Substitutions in a minibinder against a Monosporascus AA1-like domain-containing protein

The target was an AA1-like domain-containing protein from an unclassified Monosporascus.

Target sequence: MKFTTSLISLLLAASSAQAIPGSSVEARQERRVVHAEFYQGDCGSSRFLGEQDFVQNEGGACIDVNIPETISCTLITSNNATRSLFFFNTERCNIEGSNHFQRLPFTTGGFFLPVEAAQFR

Starting binder: QTLAEALRDFLREAAPIIANAARELGPGERQTVTISQRRLPSDDPDRPRYVFTLTIRIRDADGNLLGEWTLDERVRVQ

Computed backbone of the complex, before any changes:
Amino acid sequence: MKFTTSLISLLLAASSAQAIPGSSVEARQERRVVHAEFYQGDCGSSRFLGEQDFVQNEGGACIDVNIPETISCTLITSNNATRSLFFFNTERCNIEGSNHFQRLPFTTGGFFLPVEAAQFR
Amino acid sequence: QTLAEALRDFLREAAPIIANAARELGPGERQTVTISQRRLPSDDPDRPRYVFTLTIRIRDADGNLLGEWTLDERVRVQ
């Protein structure tokens, strides 16, 4: 045995680029979003009117619902919010003198309300 | 409008809300319904004020609160 073929293919492709550890960790917090579908009758089975994302923010602003038709049922399909999202039958997000529904954090499901506005509380 | 008439009108409004909430219950979920009446301060003793409140709480099978309906109606009666 006399053939010593040393193929030292030392390809140091140093593409150690790049883990960018700091940015990934510090930017990791997801948006807190409640996703809603709106229906003109029973949730899931009746006429779909549209959908909207409600993005949680610190201010708790009164958020208009962007559905021009009267809503019957609202279906929360996903929810990673940490605050409750209140839905109101008025445009002013008023607790007193309104018909309103509170969706608790991390919960999903349907509810009947002629929704006009929403607010994180 | 009398107190009895105002209460009847409130209950007529509440009934379909309660029925619709029950229809949307998921598996193992349950609702608790509370209807209350409370007298409010009034600046006219001949026209007392009341608030009627419907509260519906929706809980999962483990008793965790998922959501809560509230309807408040304030009336002035004679």

All structures and binding outcomes here came from computation, and none was measured.

1. The first variant was L66Y, in the binder's third strand. L66 made a backbone hydrogen bond with target L104, and both hydrogen-bonded to and rested against target T107. The calculation disfavored the substitution, so the starting design stayed. The tyrosine variant could not be placed reliably on the target. The ring may have been too bulky for the space beside T107, though there was no dependable structure to check this against.

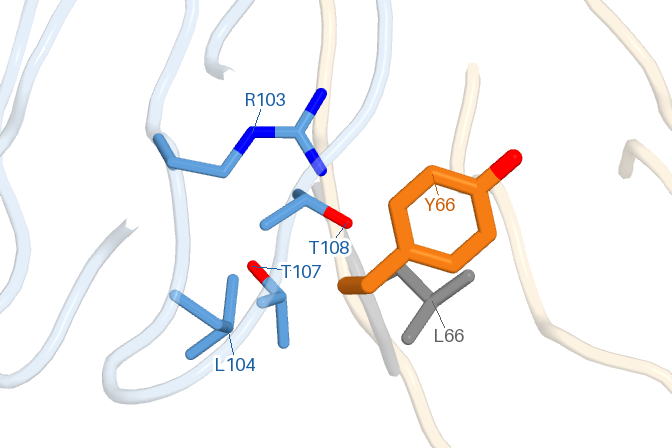
L66Y laid onto the earlier design's pose, with the old side chain gray, the new one orange, and target R103, L104, T107 and T108 blue. Here and below, any dashes link polar atoms that lie close in one sampled model; the description keeps to bonds found in a majority of the models.

2. G67A changed the next residue along, a glycine that only grazed target F101, Q102 and L104. The modelled interface improved, and this became the best design so far. The new methyl group sat against target F101, and the binder shifted, bringing its E24 against target G110. Alanine probably filled a small gap beside the aromatic ring, and may also have made the strand less flexible.

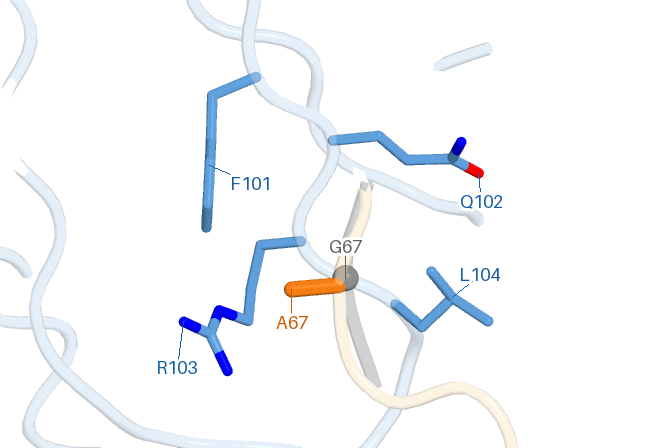
G67A with target F101, Q102, R103 and L104, the old binder laid onto the new pose.

3. With A67 in place, S36M replaced a first-strand serine that had no lasting contact with the target. Predicted affinity was essentially unchanged, and serine was kept. The pose moved, but methionine found no steady partner either, so its extra hydrophobic surface apparently went unused.

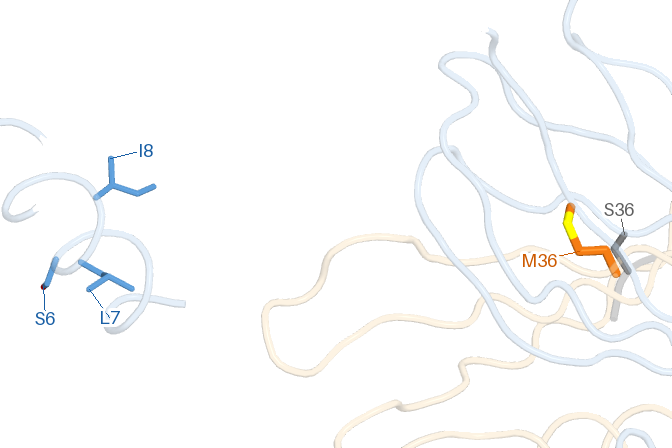
S36M with target S6, L7 and I8.

4. E29A removed a negative charge from a binder loop, at a position with no regular target contact. The result was a predicted loss, and the glutamate stayed. Alanine was just as disengaged, although the pose shifted. The contacts did not explain this outcome.

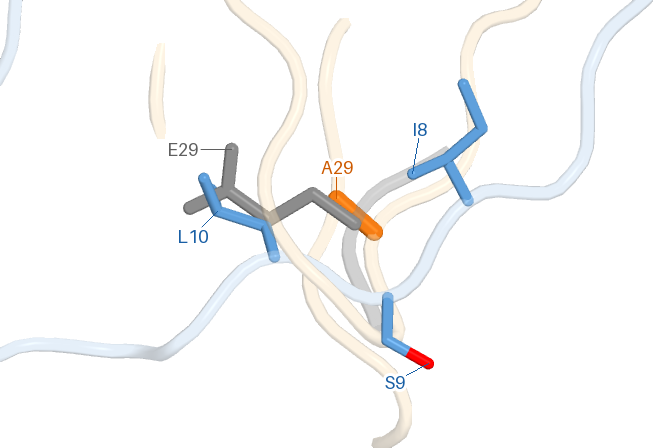
E29A with target I8, S9 and L10, the old binder laid onto the new pose.

5. S36T returned to the first-strand serine that lacked a stable target partner. The calculation had no clear preference, and the substitution was not carried forward. The binder moved, but threonine formed no persistent contact. Its branched side chain generally suits strands, yet together with S36M this suggested that position 36 mattered little to the interface.

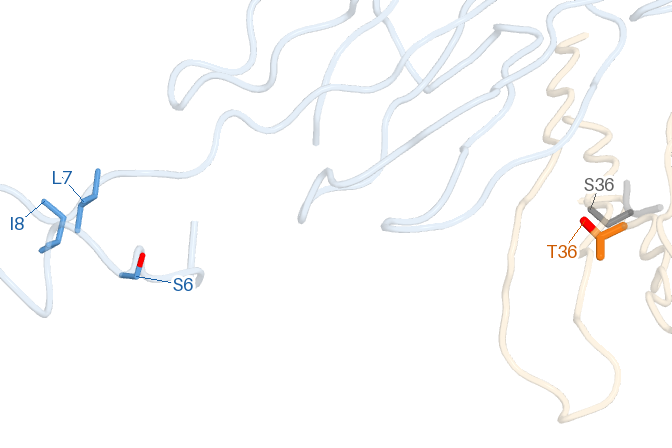
S36T with target S6, L7 and I8.

6. S42F put an aromatic ring on a binder loop, where the serine had no steady hold on the target. The modelled interface fared about the same, so S42 remained. Despite a change in pose, phenylalanine also stayed clear of the target, presumably too far away to bury its ring there.

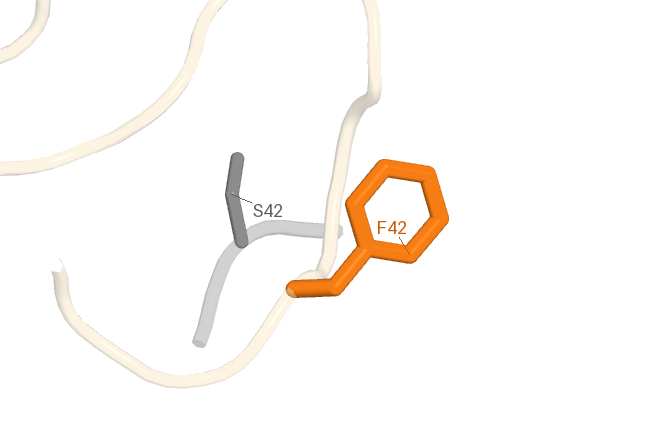
S42F, the old binder laid onto the new pose, with no target residue near enough to draw.

7. E68I changed a third-strand glutamate that paired with target Q102 through the backbone and also made a further hydrogen bond to it. This brought a predicted gain, making G67A+E68I the best design so far. Isoleucine preserved the backbone pairing and replaced the other bond with packing against Q102. As the pose adjusted, binder D72 settled against target E96 and G97. A likely reason is that isoleucine, which branches at the beta carbon, favors an extended backbone while offering nonpolar surface to the glutamine's methylene groups.

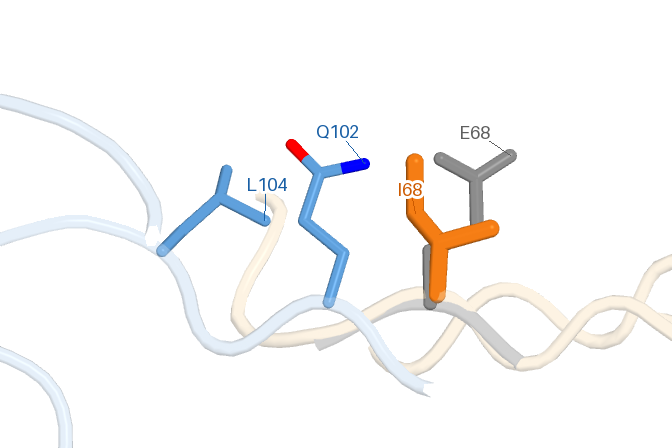
E68I with target Q102 and L104, the old binder laid onto the new pose.

8. D72N swapped a third-strand carboxylate for an amide. Binder D72 lay against target E96 and G97, hydrogen-bonded to the G97 backbone, and paired backbone to backbone with target S98. Predicted affinity was lower, and aspartate was retained. Asparagine only brushed target I95, G97 and S98, while binder R74 lost its packing with E96. Since the two side chains are similar in size, the carboxylate was probably the better hydrogen-bond acceptor for this target loop.

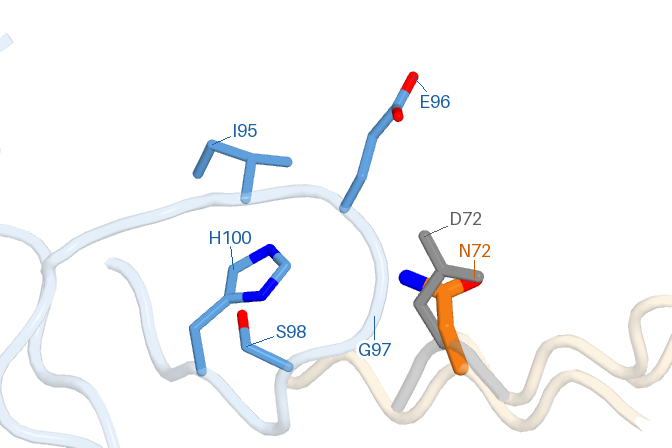
D72N with target I95, E96, G97, S98 and H100.

9. I68L moved the branch point of the isoleucine that paired with and leaned on target Q102. The modelled interface deteriorated, so I68 stayed. Leucine held the backbone bond but not the packing, and binder D72 lost its packing with target E96 and G97 and its hydrogen bond to G97. Hydrophobicity alone therefore seemed insufficient at position 68, where the beta-branched shape appeared to matter.

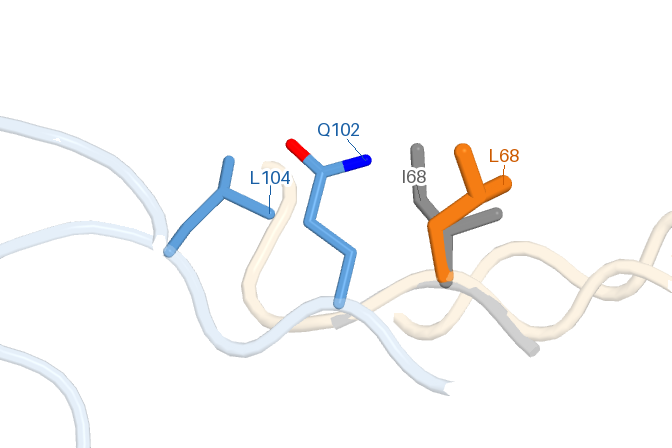
I68L with target Q102 and L104.

10. Q31I replaced a first-strand glutamine that had no consistent target contact. It was disfavored by the calculation and set aside. Isoleucine gained no contact of its own, while target E96 lost its packing with binder D72 and R74 and its salt bridge to R74. Those losses may account for the result, but how position 31 would cause them was unclear.

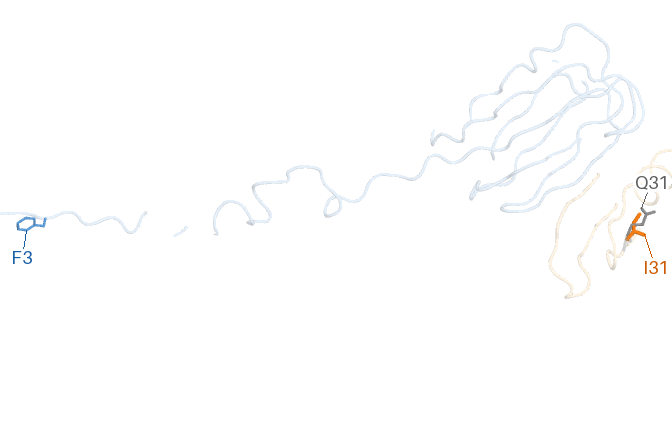
Q31I with target F3.

11. A67L enlarged the alanine that sat against target F101. Predicted affinity was far lower, and alanine was kept. No trustworthy bound arrangement emerged for this variant. Taken with G67A, the result suggested a tight space that glycine underfilled, alanine fitted and leucine overcrowded.

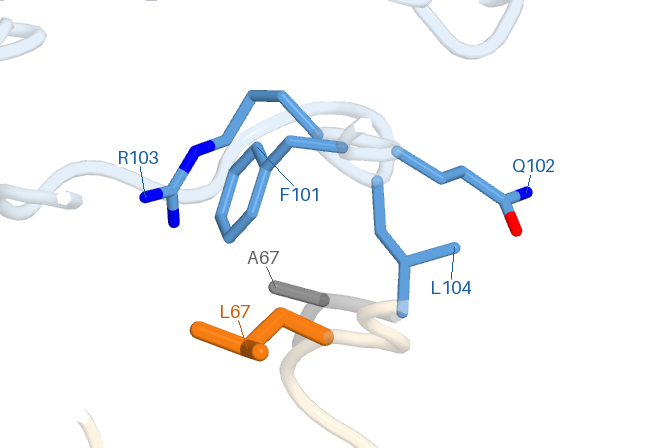
A67L with target F101, Q102, R103 and L104.

12. T70Y altered a third-strand threonine that lay against target H100 and shared a backbone hydrogen bond with it. A predicted loss followed, leaving T70 in place. Tyrosine kept those contacts and even added a hydrogen bond to target Q102, but binder D72 lost its packing with target E96 and its bond to the G97 backbone. The local addition apparently did not make up for the disturbance farther along the strand.

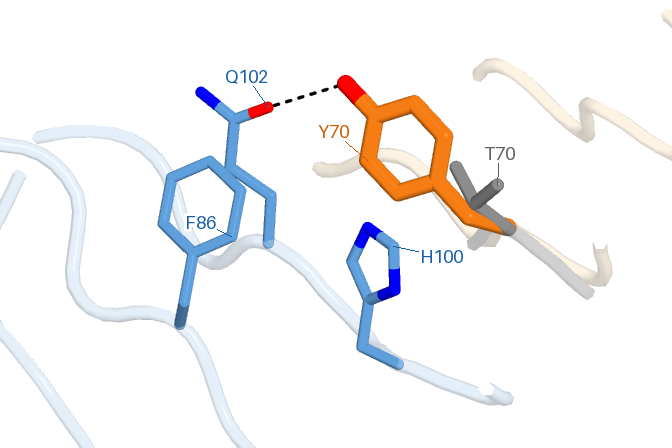
T70Y with target F86, H100 and Q102.

13. T70R put a long, positively charged side chain at the same site opposite target H100. The calculation again favored threonine, which stayed. Arginine maintained the pairing and packing with H100, yet binder D72 lost the same contacts as with tyrosine. Similar effects from such different replacements hinted that threonine's compact, beta-branched shape helped position the strand.

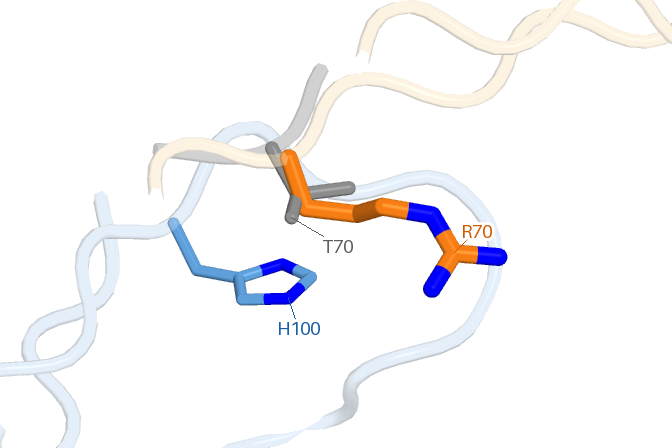
T70R with target H100.

14. P27L replaced a proline in a binder loop that made no sustained target contact. Predicted affinity stayed about level, and the variant was not adopted. Leucine did not engage the target either. Binder D72 gained a backbone-to-backbone bond with target G97, while giving up its earlier bond there and its packing with E96 and G97, changes that may have roughly cancelled.

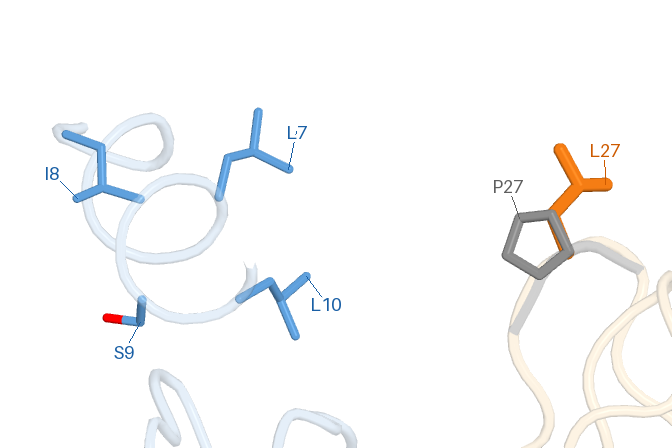
P27L with target L7, I8, S9 and L10.

15. E24A shortened a glutamate in the binder's helix that touched target G110 and F112 and, in the starting design, lay near the likewise negative target D42. The modelled interface improved greatly, and E24A+G67A+E68I became the best design so far. Alanine still met F112, and binder I58 now reached target F101. Some contacts disappeared: binder W69 with target F111, binder D72 with target E96, and the salt bridge from binder R74 to E96. Relief of charge repulsion and a closer fit against the target's phenylalanines plausibly outweighed them.

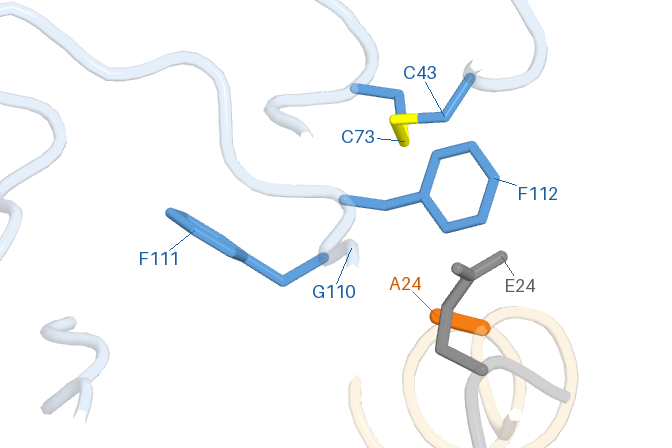
E24A with target C43, C73, G110, F111 and F112.

16. On that background, T70L replaced the threonine that still paired with and rested on target H100. The predicted loss was large, and threonine was retained. Leucine kept the H100 contacts, and binder I68 and W69 gained packing with target L104 and N99, respectively. However, binder I58 left target F101, and binder D72 lost its hydrogen bond and packing with target G97. As with tyrosine and arginine, giving up the small beta-branched residue seemed to unsettle the strand near D72.

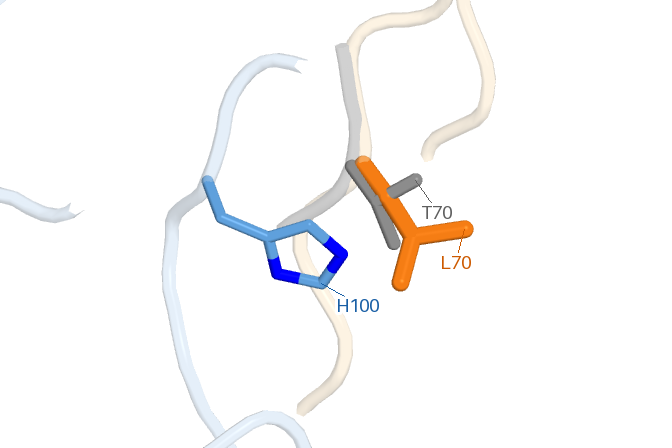
T70L with target H100.

The best design overall was E24A+G67A+E68I, which had a confidently modelled interface and a predicted affinity far higher than that of the start.

Final binder: QTLAEALRDFLREAAPIIANAARALGPGERQTVTISQRRLPSDDPDRPRYVFTLTIRIRDADGNLLAIWTLDERVRVQ

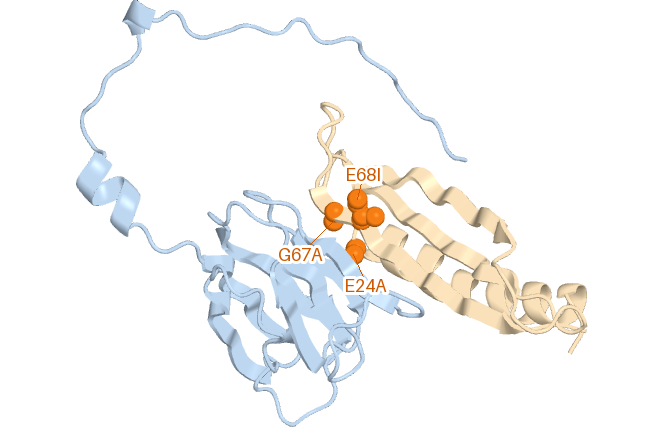
The final complex, with the target pale blue, the binder pale orange, and the side chains of E24A+G67A+E68I as orange spheres.

For this target, the predictions favored a binder strand running along the target's own, with backbone bonds from binder L66, I68, T70 and D72 to target L104, Q102, H100 and S98, respectively. The preferred side chains were leucine over tyrosine at 66, a small alanine at 67, beta-branched isoleucine and threonine at 68 and 70, and aspartate at 72 to bond with the backbone of target G97. Binder W69 covered target F101, F112 and L113, with binder I58 also on F101. From the helix, binder N20, R23 and A24 met target F112, and R23 formed a salt bridge with target D42. A small, neutral residue was strongly favored at 24, whereas positions 20, 23, 58 and 69 were never varied, so their roles rested on modelled contacts alone.

The calculations argued against glutamate at binder position 24 near target D42, larger side chains at 66, 67 and 70, leucine at 68, and an amide at 72. Substitutions outside the interface brought no predicted gain: those at 27, 36 and 42 were about neutral, and those at 29 and 31 were disfavored.